Engineer: The target is the SunI-like PH domain-containing sublancin immunity protein from Bacillus: MKIKFTNNEIILSHLFLRIALKKDDIIDVSIPEDYAPSNALLIGSYLKGKDTVMLHTKTQNYYFYIDGDARMFVKKVEDFLQGNL

The starting nanobody, numbered sequentially along its chain, is: QVQLVESGGGSVQAGGSLRLSCAASGNLSSMGTLGWFRQAPGKEREGVAALFPYFGPTYYADSVKGRFTVSLDNAKNTVYLQMNSLKPEDTALYYCAASRTILGGPLRDPEDYDYWGQGTQVTVSA

A model of the two together, with the target as the first chain:
């Protein structure tokens, strides 16, 4: 699972799957409090003992496991959406 | 490489229906995004409909919503555009397009698509 920030997009990549999400289409980012949320597409593999992050968008919700601090990742996305990244 | 070929265009009176087909040489169900575009004479190419094979939702331009339906037939490797209640302003050259990427935001610009057909003409007379 690869996550890339550009000037205007977040790019999610896993194997042959690529998702390009424009900043203007991202509503918010969160750490889900419960198990796998309904109406969201899991991207990438399960990581034992790791948290998920959810991107809520205008078209489709995406969630994925973070091999790191999920709160730091959420802050990075929030900064990106506000133009601070 | 994917090759796309549109068909089903023609002339019809206002209020009529047409079904456009887009046959592909590559597997469309593995694409991130499938789209229909149109271009009227003297105008820029505009998005008409989008379909996302992995999760299934469809999206439409406001001018065609409720009248047009996009669908994918995996067995025939063909994407369709059903056009009902046609109006003279729907007259255009219609293009099928595909991207390997799931293009977030419903109707992306033509430059975001990787593969294009040559187009099929739709003419709607008053």
């Amino acid at each position: 699972m690869k996550i890339k920030f550009t000037n205007n997009e977040i790019i999610l990549s896993h194997l042959f799957l690529r998702i390009a999400l424009k900043k203007d289409d991202i509503i918010d980012v969160s750490i889900p409090e419960d198990y796998a949320p309904s109406n969201a597409l899991l991207i990438g593999s399960y990581l034992k003992g790791k948290d998920t992050v959810m991107l809520h968008t205008k078209t489709q919700n995406y969630y994925f496991y973070i091999d790191g601090d999920a709160r730091m990742f959420v802050k990075k996305v929030e900064d990106f959406l506000q133009g601070n990244l | 490489q994917v090759q796309l070929v549109e068909s089903g265009g023609g002339s019809v009176q206002a209020g009529g229906s047409l079904r456009l087909s887009c046959a592909a040489s590559g597997n469309l169900s593995s694409m991130g995004t499938l789209g229909w575009f149109r271009q009227a004479p003297g105008k820029e190419r505009e998005g008409v409909a989008a379909l996302f094979p992995y999760f299934g939702p469809t999206y439409y331009a406001d001018s065609v919503k409720g009248r047009f339906t996009v669908s994918l037939d995996n067995a025939k490797n063909t994407v369709y555009l059903q056009m009902n209640s046609l109006k003279p302003e729907d007259t255009a050259l219609y293009y099928c397009a595909a991207s390997r990427t799931i293009l977030g935001g419903p109707l992306r610009d033509p430059e975001d698509y990787d593969y294009w057909g040559q187009g099929t003409q739709v003419t709607v007379s008053a």

Analyst: All structures and binding outcomes here are computed predictions, with nothing measured in the lab.

Engineer: The first candidate is Y54R, in CDR2, where the tyrosine rests against target L17. How does it fare?

Analyst: It ranks far lower than the starting design, our baseline, and has no reliable pose. A charged arginine probably makes a poor neighbour for a hydrophobic leucine.

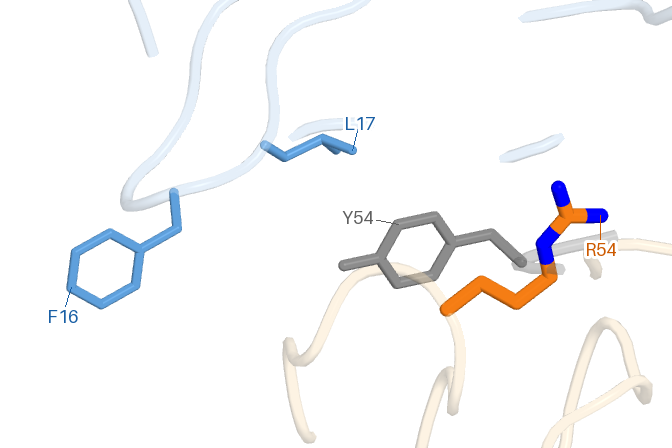
Y54R beside target F16 and L17, with the old side chain gray, the new one orange and the target blue. Only one of the repeated predictions is pictured each time, with dashes for its possible hydrogen bonds; the text counts only contacts that most of the models share.

Engineer: What about Y54L+T101S? Besides Y54 on target L17, CDR3's T101 hydrogen-bonds to target R18 and lies against R18, I19 and A20.

Analyst: Predicted binding weakens sharply, and the placement is uncertain. Losing the aromatic ring, the threonine methyl or both may loosen the fit.

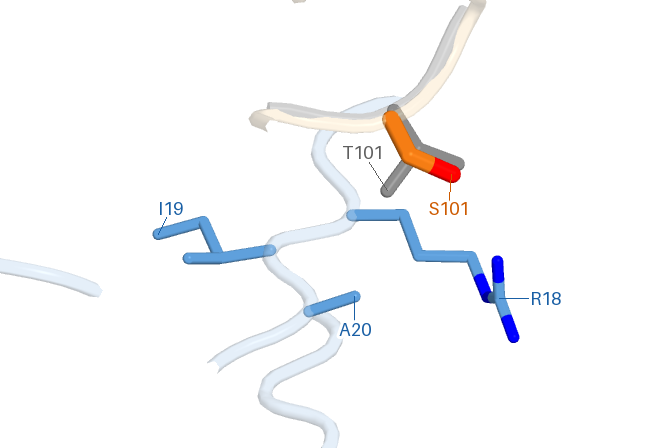
T101S overlaid on the baseline pose, near target R18, I19 and A20.

Engineer: Next is L103I+G104P+G105P, in CDR3. L103 grazes target A20, G104 hydrogen-bonds with A20 backbone to backbone, and G105 brushes target D25 and T59.

Analyst: That ranks lower, with no dependable pose. Proline restricts the backbone and has no amide hydrogen, so two in a row may disturb the pairing with the target's strand.

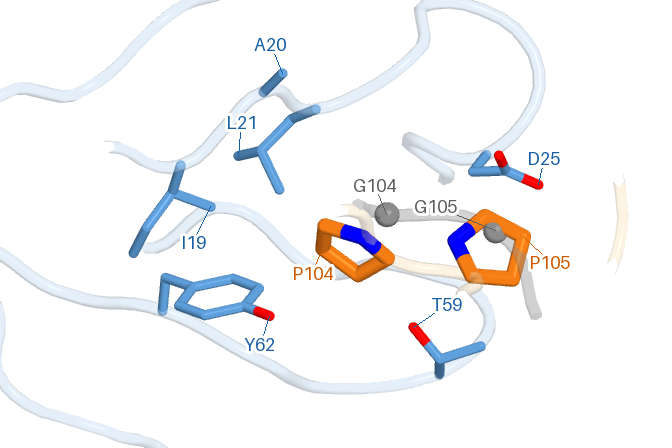
G104P and G105P near target A20, D25 and T59.

Engineer: And F55Y+P106G+D112T? CDR2's F55 sits against target L41 and Q60. In CDR3, P106 leans on target T59 and D112 just reaches target K22.

Analyst: It falls far down the ranking, without a settled pose. A hydroxyl beside leucine or a floppier loop could be responsible, but the swaps can't be separated.

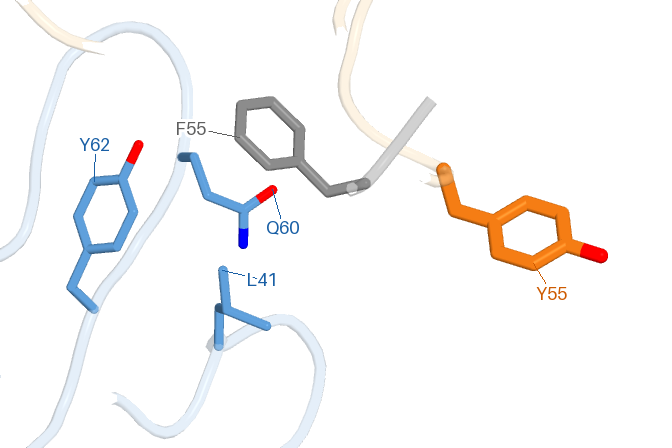
F55Y overlaid on the baseline pose, near target L41, Q60 and Y62.

Engineer: What does G105K do alone? That glycine only skims target D25 and T59.

Analyst: It is predicted to weaken binding greatly, and no clear pose emerges. Lysine might seem suited to the aspartate, but its length may crowd the site, or target K22 may repel it.

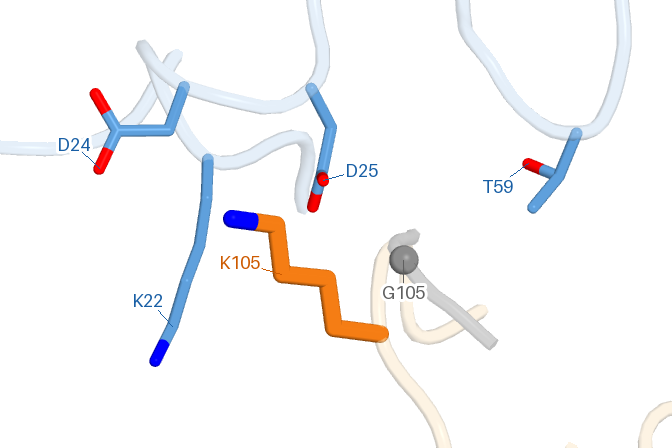
G105K overlaid on the baseline pose, near target K22, D24, D25 and T59.

Engineer: Take F52W+P53T+Y54R, all in CDR2. F52 and P53 have no consistent target contact, while Y54 meets target L17.

Analyst: This ranks far lower and lacks a trustworthy pose. Y54R does that by itself, so we learn little about the other swaps.

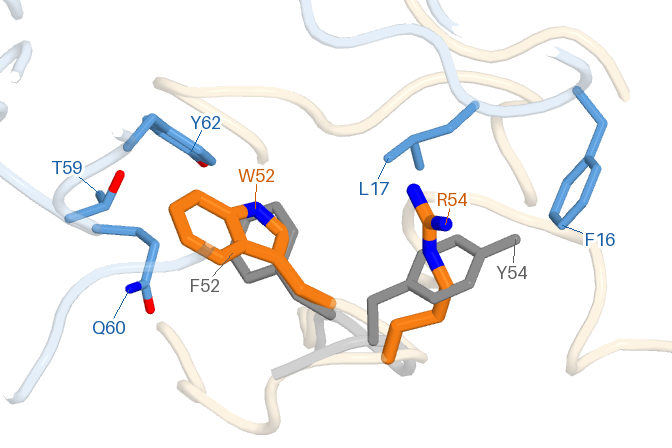
F52W and Y54R overlaid on the baseline pose, near target L17, T59 and Y62.

Engineer: How about R108K, in CDR3? The arginine forms a salt bridge with target E9, hydrogen-bonds to target A20's backbone and presses against the like-charged target K22.

Analyst: It ranks far higher and becomes the baseline. The lysine pairs with target D25 instead, though near the positive target K58. Binder F55 gains target Y62, G104 adds a backbone hydrogen bond to target T59, and I102 loses target L17. Leaving K22 for D25 plausibly lets the loop settle better.

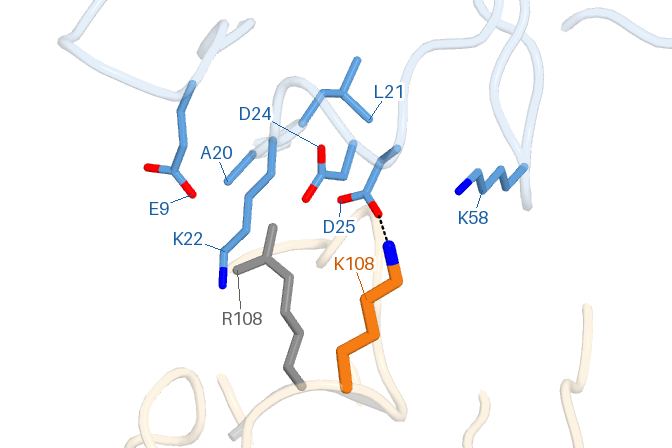
R108K among target E9, A20, K22, D25 and K58.

Engineer: On that baseline, consider S29R+G104P+G105N. CDR1's S29 has no lasting contact. G104's backbone bonds to target A20 and T59, and G105's to target D25.

Analyst: Modelled binding is much weaker, with the pose unresolved. I suspect proline disrupts the backbone bonds at 104, although that swap isn't isolated.

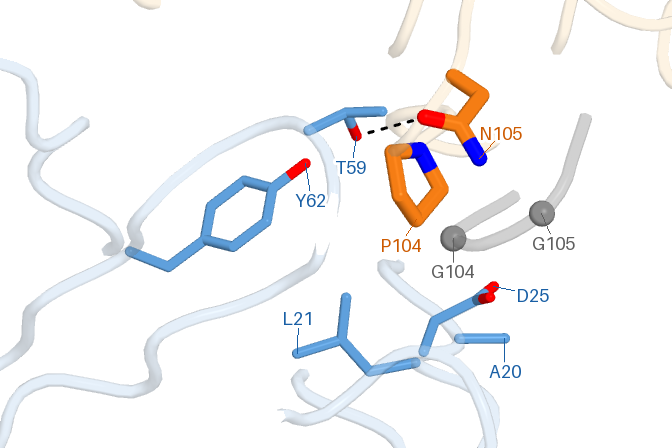
G104P and G105N near target A20, D25 and T59.

Engineer: Then Y54V+T101D+P106Q? Y54 touches target L17, T101 bonds to target R18 and lies along R18 to A20, and P106 meets target T59.

Analyst: It lands far below the baseline, with no convincing pose. Aspartate could pair with arginine in principle, but the lost ring at 54 or lost rigidity at 106 may outweigh any gain.

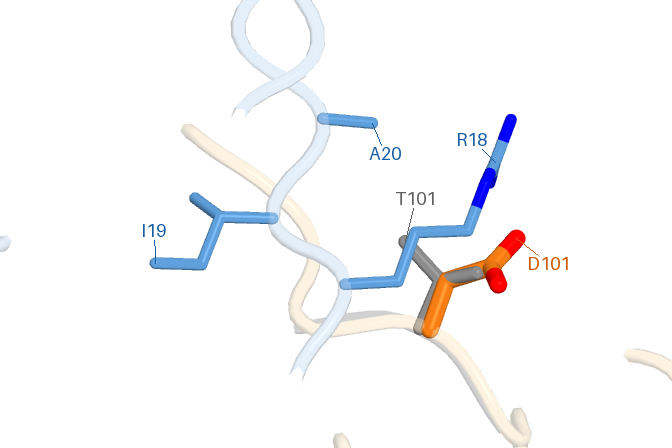
T101D overlaid on the baseline pose, near target R18, I19 and A20.

Engineer: What of Y54P+F55Y+D109N? Y54 contacts target L17, F55 contacts target L41 and Y62, and CDR3's D109 forms a salt bridge with target K22.

Analyst: Expected binding drops steeply and the placement is unclear. Asparagine gives up the charge while proline may reshape CDR2, so several causes are plausible.

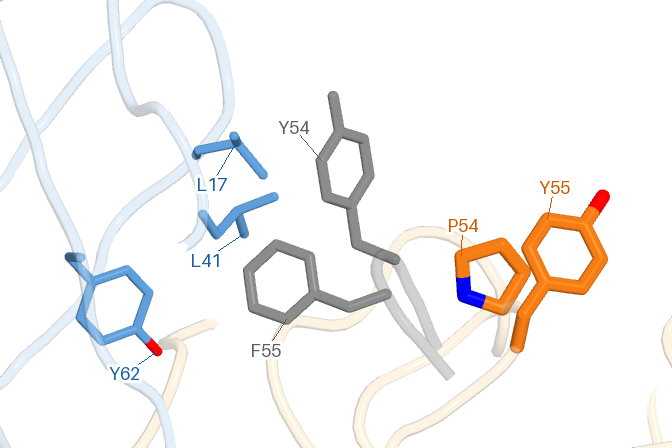
Y54P and F55Y overlaid on the baseline pose, near target L17, L41 and Y62.

Engineer: D112 also has a salt bridge to target K22 now. What happens with D112S?

Analyst: The rank is essentially unchanged, and the baseline stays. Serine only grazes K22. Binder F55 trades target Y62 for I43, P57 gains target L41, and Y59 hydrogen-bonds to target Q60. The bridge seems dispensable, perhaps because binder D109 also serves K22.

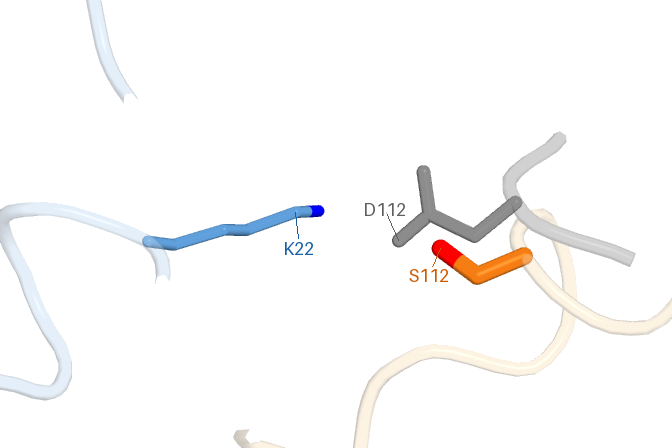
D112S beside target K22.

Engineer: And Y54F, which removes only the hydroxyl from the ring lying on target L17?

Analyst: It ranks far lower. The phenylalanine hardly reaches L17. The hydroxyl may help position the ring, but it has no identified hydrogen bond to the target, so the contacts don't fully explain the drop.

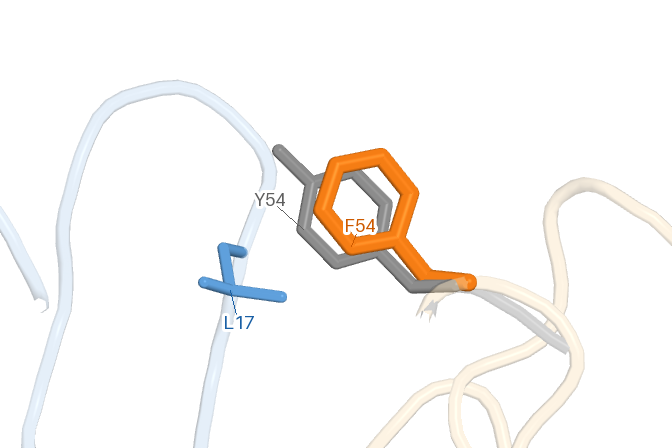
Y54F beside target L17.

Engineer: Now Y54F+Y59H+I102W. Y54 rests on target L17, and CDR2's Y59 on target T59. CDR3's I102 touches target I19 and makes backbone bonds with target R18 and A20.

Analyst: The prediction is much weaker binding, without a stable placement. Y54F could account for that, though bulky tryptophan might also upset the strand pairing.

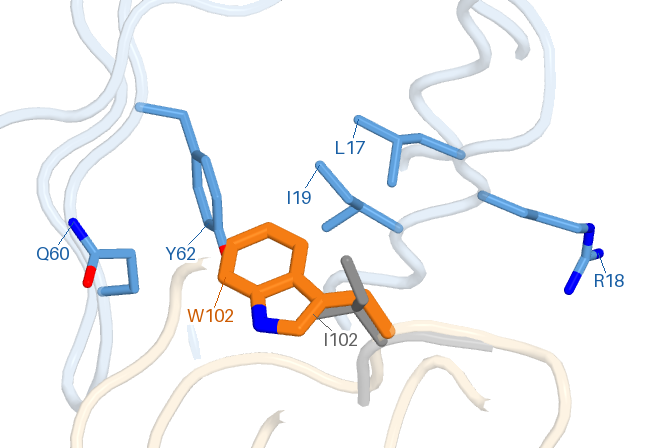
I102W overlaid on the baseline pose, near target L17, R18 and I19.

Engineer: Where does Y54H+I102S+D109F land? Y54 covers target L17, I102 pairs with target R18 and A20 while touching I19, and D109 bridges to target K22.

Analyst: Far lower in the ranking, with no credible pose. Serine offers I19 little hydrophobic surface and phenylalanine can't balance lysine's charge, so the losses may add up.

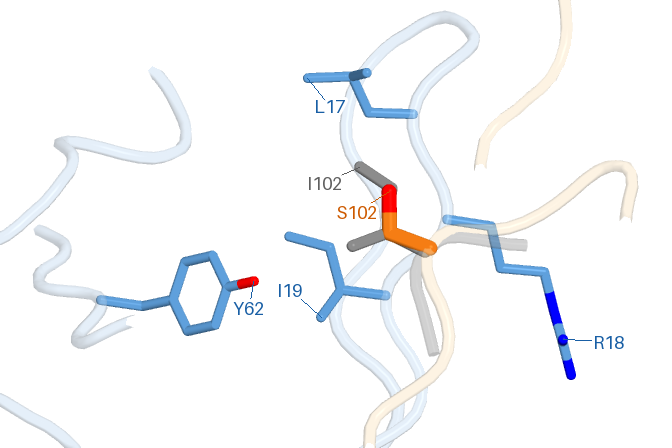
I102S overlaid on the baseline pose, near target L17, R18 and I19.

Engineer: What about F52Y+Y54S+P106S? F52 brushes target Y62, Y54 lies on target L17, and P106 on target T59.

Analyst: Computed binding weakens greatly, leaving the pose in doubt. Serine keeps a hydroxyl at 54 but probably can't replace the ring, though the other swaps may contribute.

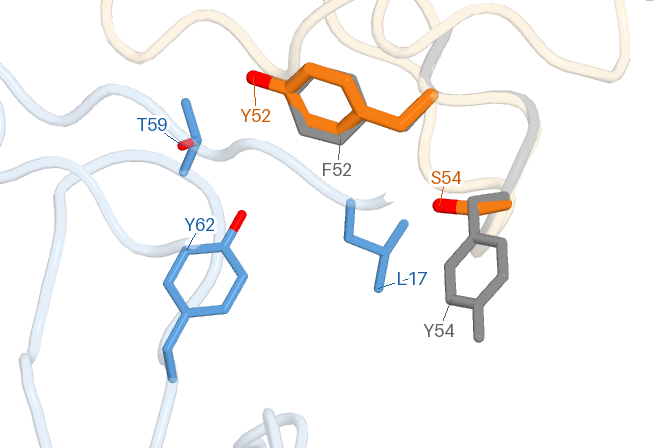
F52Y and Y54S overlaid on the baseline pose, near target L17, T59 and Y62.

Engineer: Next comes L103P+G105N+K108R. L103 grazes target A20, G105's backbone bonds to target D25, and K108 forms a salt bridge with D25 near target K58.

Analyst: It ranks higher and becomes the baseline. P103 still skims A20, and N105 lightly touches target D25 and T59. The restored arginine keeps the D25 bridge, despite being near target K22. Binder F55 gains target L17 and I19 while losing Y62, and P57 gains target L41. Proline may stiffen the loop helpfully, but no swap earns credit alone. Reaching D25 seems to matter more than which base sits at 108.

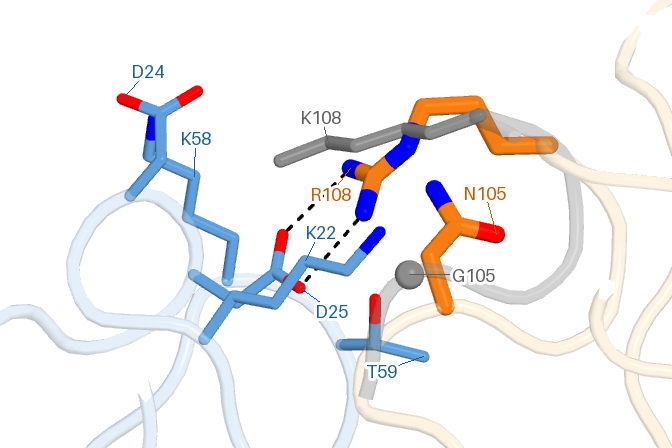
G105N and K108R near target K22, D25, K58 and T59.

Engineer: From there, F52Y+F55Y+T101L? F52 just reaches target L41 and Y62, F55 nestles against target L17, I19 and L41, and T101 lies on target R18.

Analyst: That ranks far lower, with no firm pose. A hydroxyl at 55 may suit the hydrophobic patch poorly. Each candidate containing F55Y drops, but always with other swaps present.

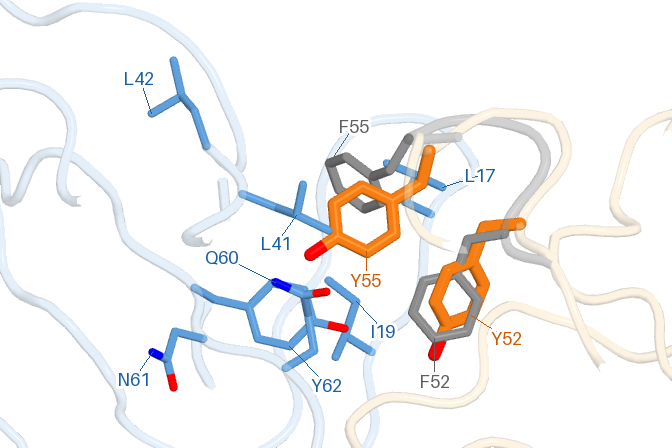
F52Y and F55Y overlaid on the baseline pose, near target L17, I19, L41 and Y62.

Engineer: And Y59L? This tyrosine rests on target T59 and hydrogen-bonds to target Q60.

Analyst: It is predicted to weaken binding severely, and the placement becomes unreliable. Leucine has neither the flat ring nor the hydroxyl, which probably both suit this polar loop.

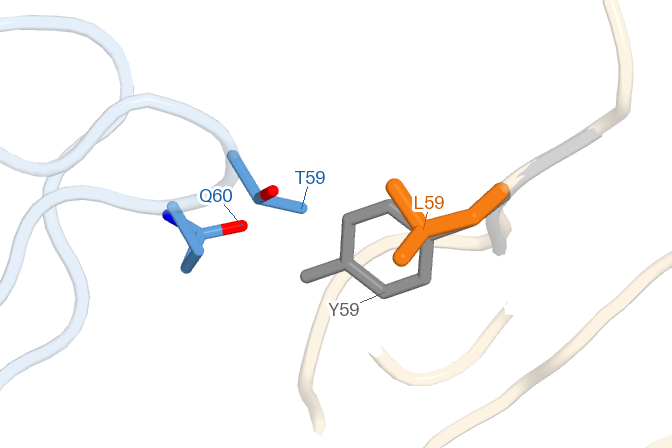
Y59L overlaid on the baseline pose, near target T59 and Q60.

Engineer: What about T33V+P57V? CDR1's T33 has no regular target contact, and CDR2's P57 sits against target L41.

Analyst: The pair ranks higher and is kept. V33 still makes no consistent contact, V57 stays on L41, and binder F55 regains target Y62. Valine may let CDR2 fit the hydrophobic patch better, or support the loops from position 33; the contacts can't say which.

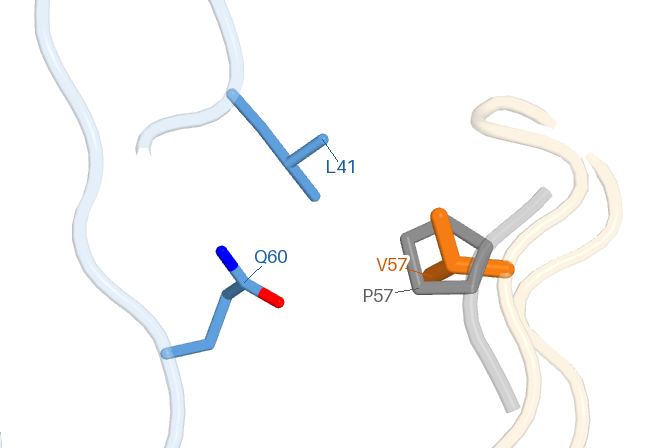
P57V near target L41 and Q60.

Engineer: Which design is best overall?

Analyst: That one, carrying T33V+P57V+L103P+G105N, with 108 back to arginine. It ranks far higher than the start and has a confidently predicted interface: QVQLVESGGGSVQAGGSLRLSCAASGNLSSMGVLGWFRQAPGKEREGVAALFPYFGVTYYADSVKGRFTVSLDNAKNTVYLQMNSLKPEDTALYYCAASRTIPGNPLRDPEDYDYWGQGTQVTVSA

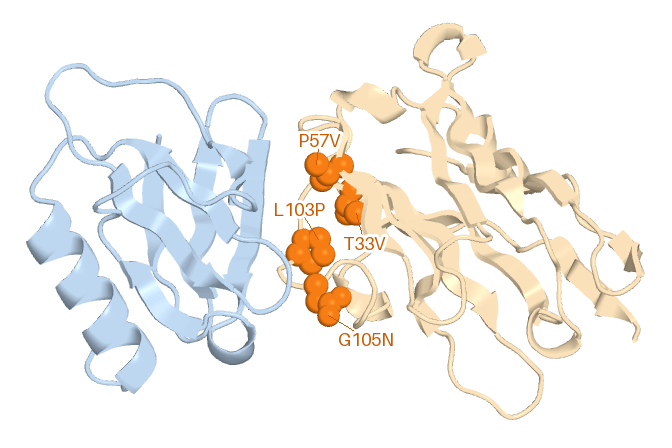
The final complex, target pale blue and binder pale orange, with side chains that differ from the start as orange spheres.

Engineer: So what does this target want from a binder?

Analyst: The predictions favor a CDR3 that pairs with the target's strand: T101 against target R18 and A20, I102 bonding to their backbone while covering I19, and G104 bonding to target A20 and T59. They also favor lysine or arginine at 108 reaching target D25, and an acid facing target K22, supplied by D109 and the seemingly optional D112.

In CDR2, they favor tyrosine at 54 against target L17, phenylalanine at 55 across target L17, I19, L41 and Y62, a small hydrophobic residue at 57 on L41, and tyrosine at 59 against target T59 and Q60.

The clearest things to avoid are replacing Y54, even with phenylalanine, and putting leucine at 59 or lysine at 105. Proline at 104 and tyrosine at 55 also look unfavorable, though that evidence comes only from combined swaps.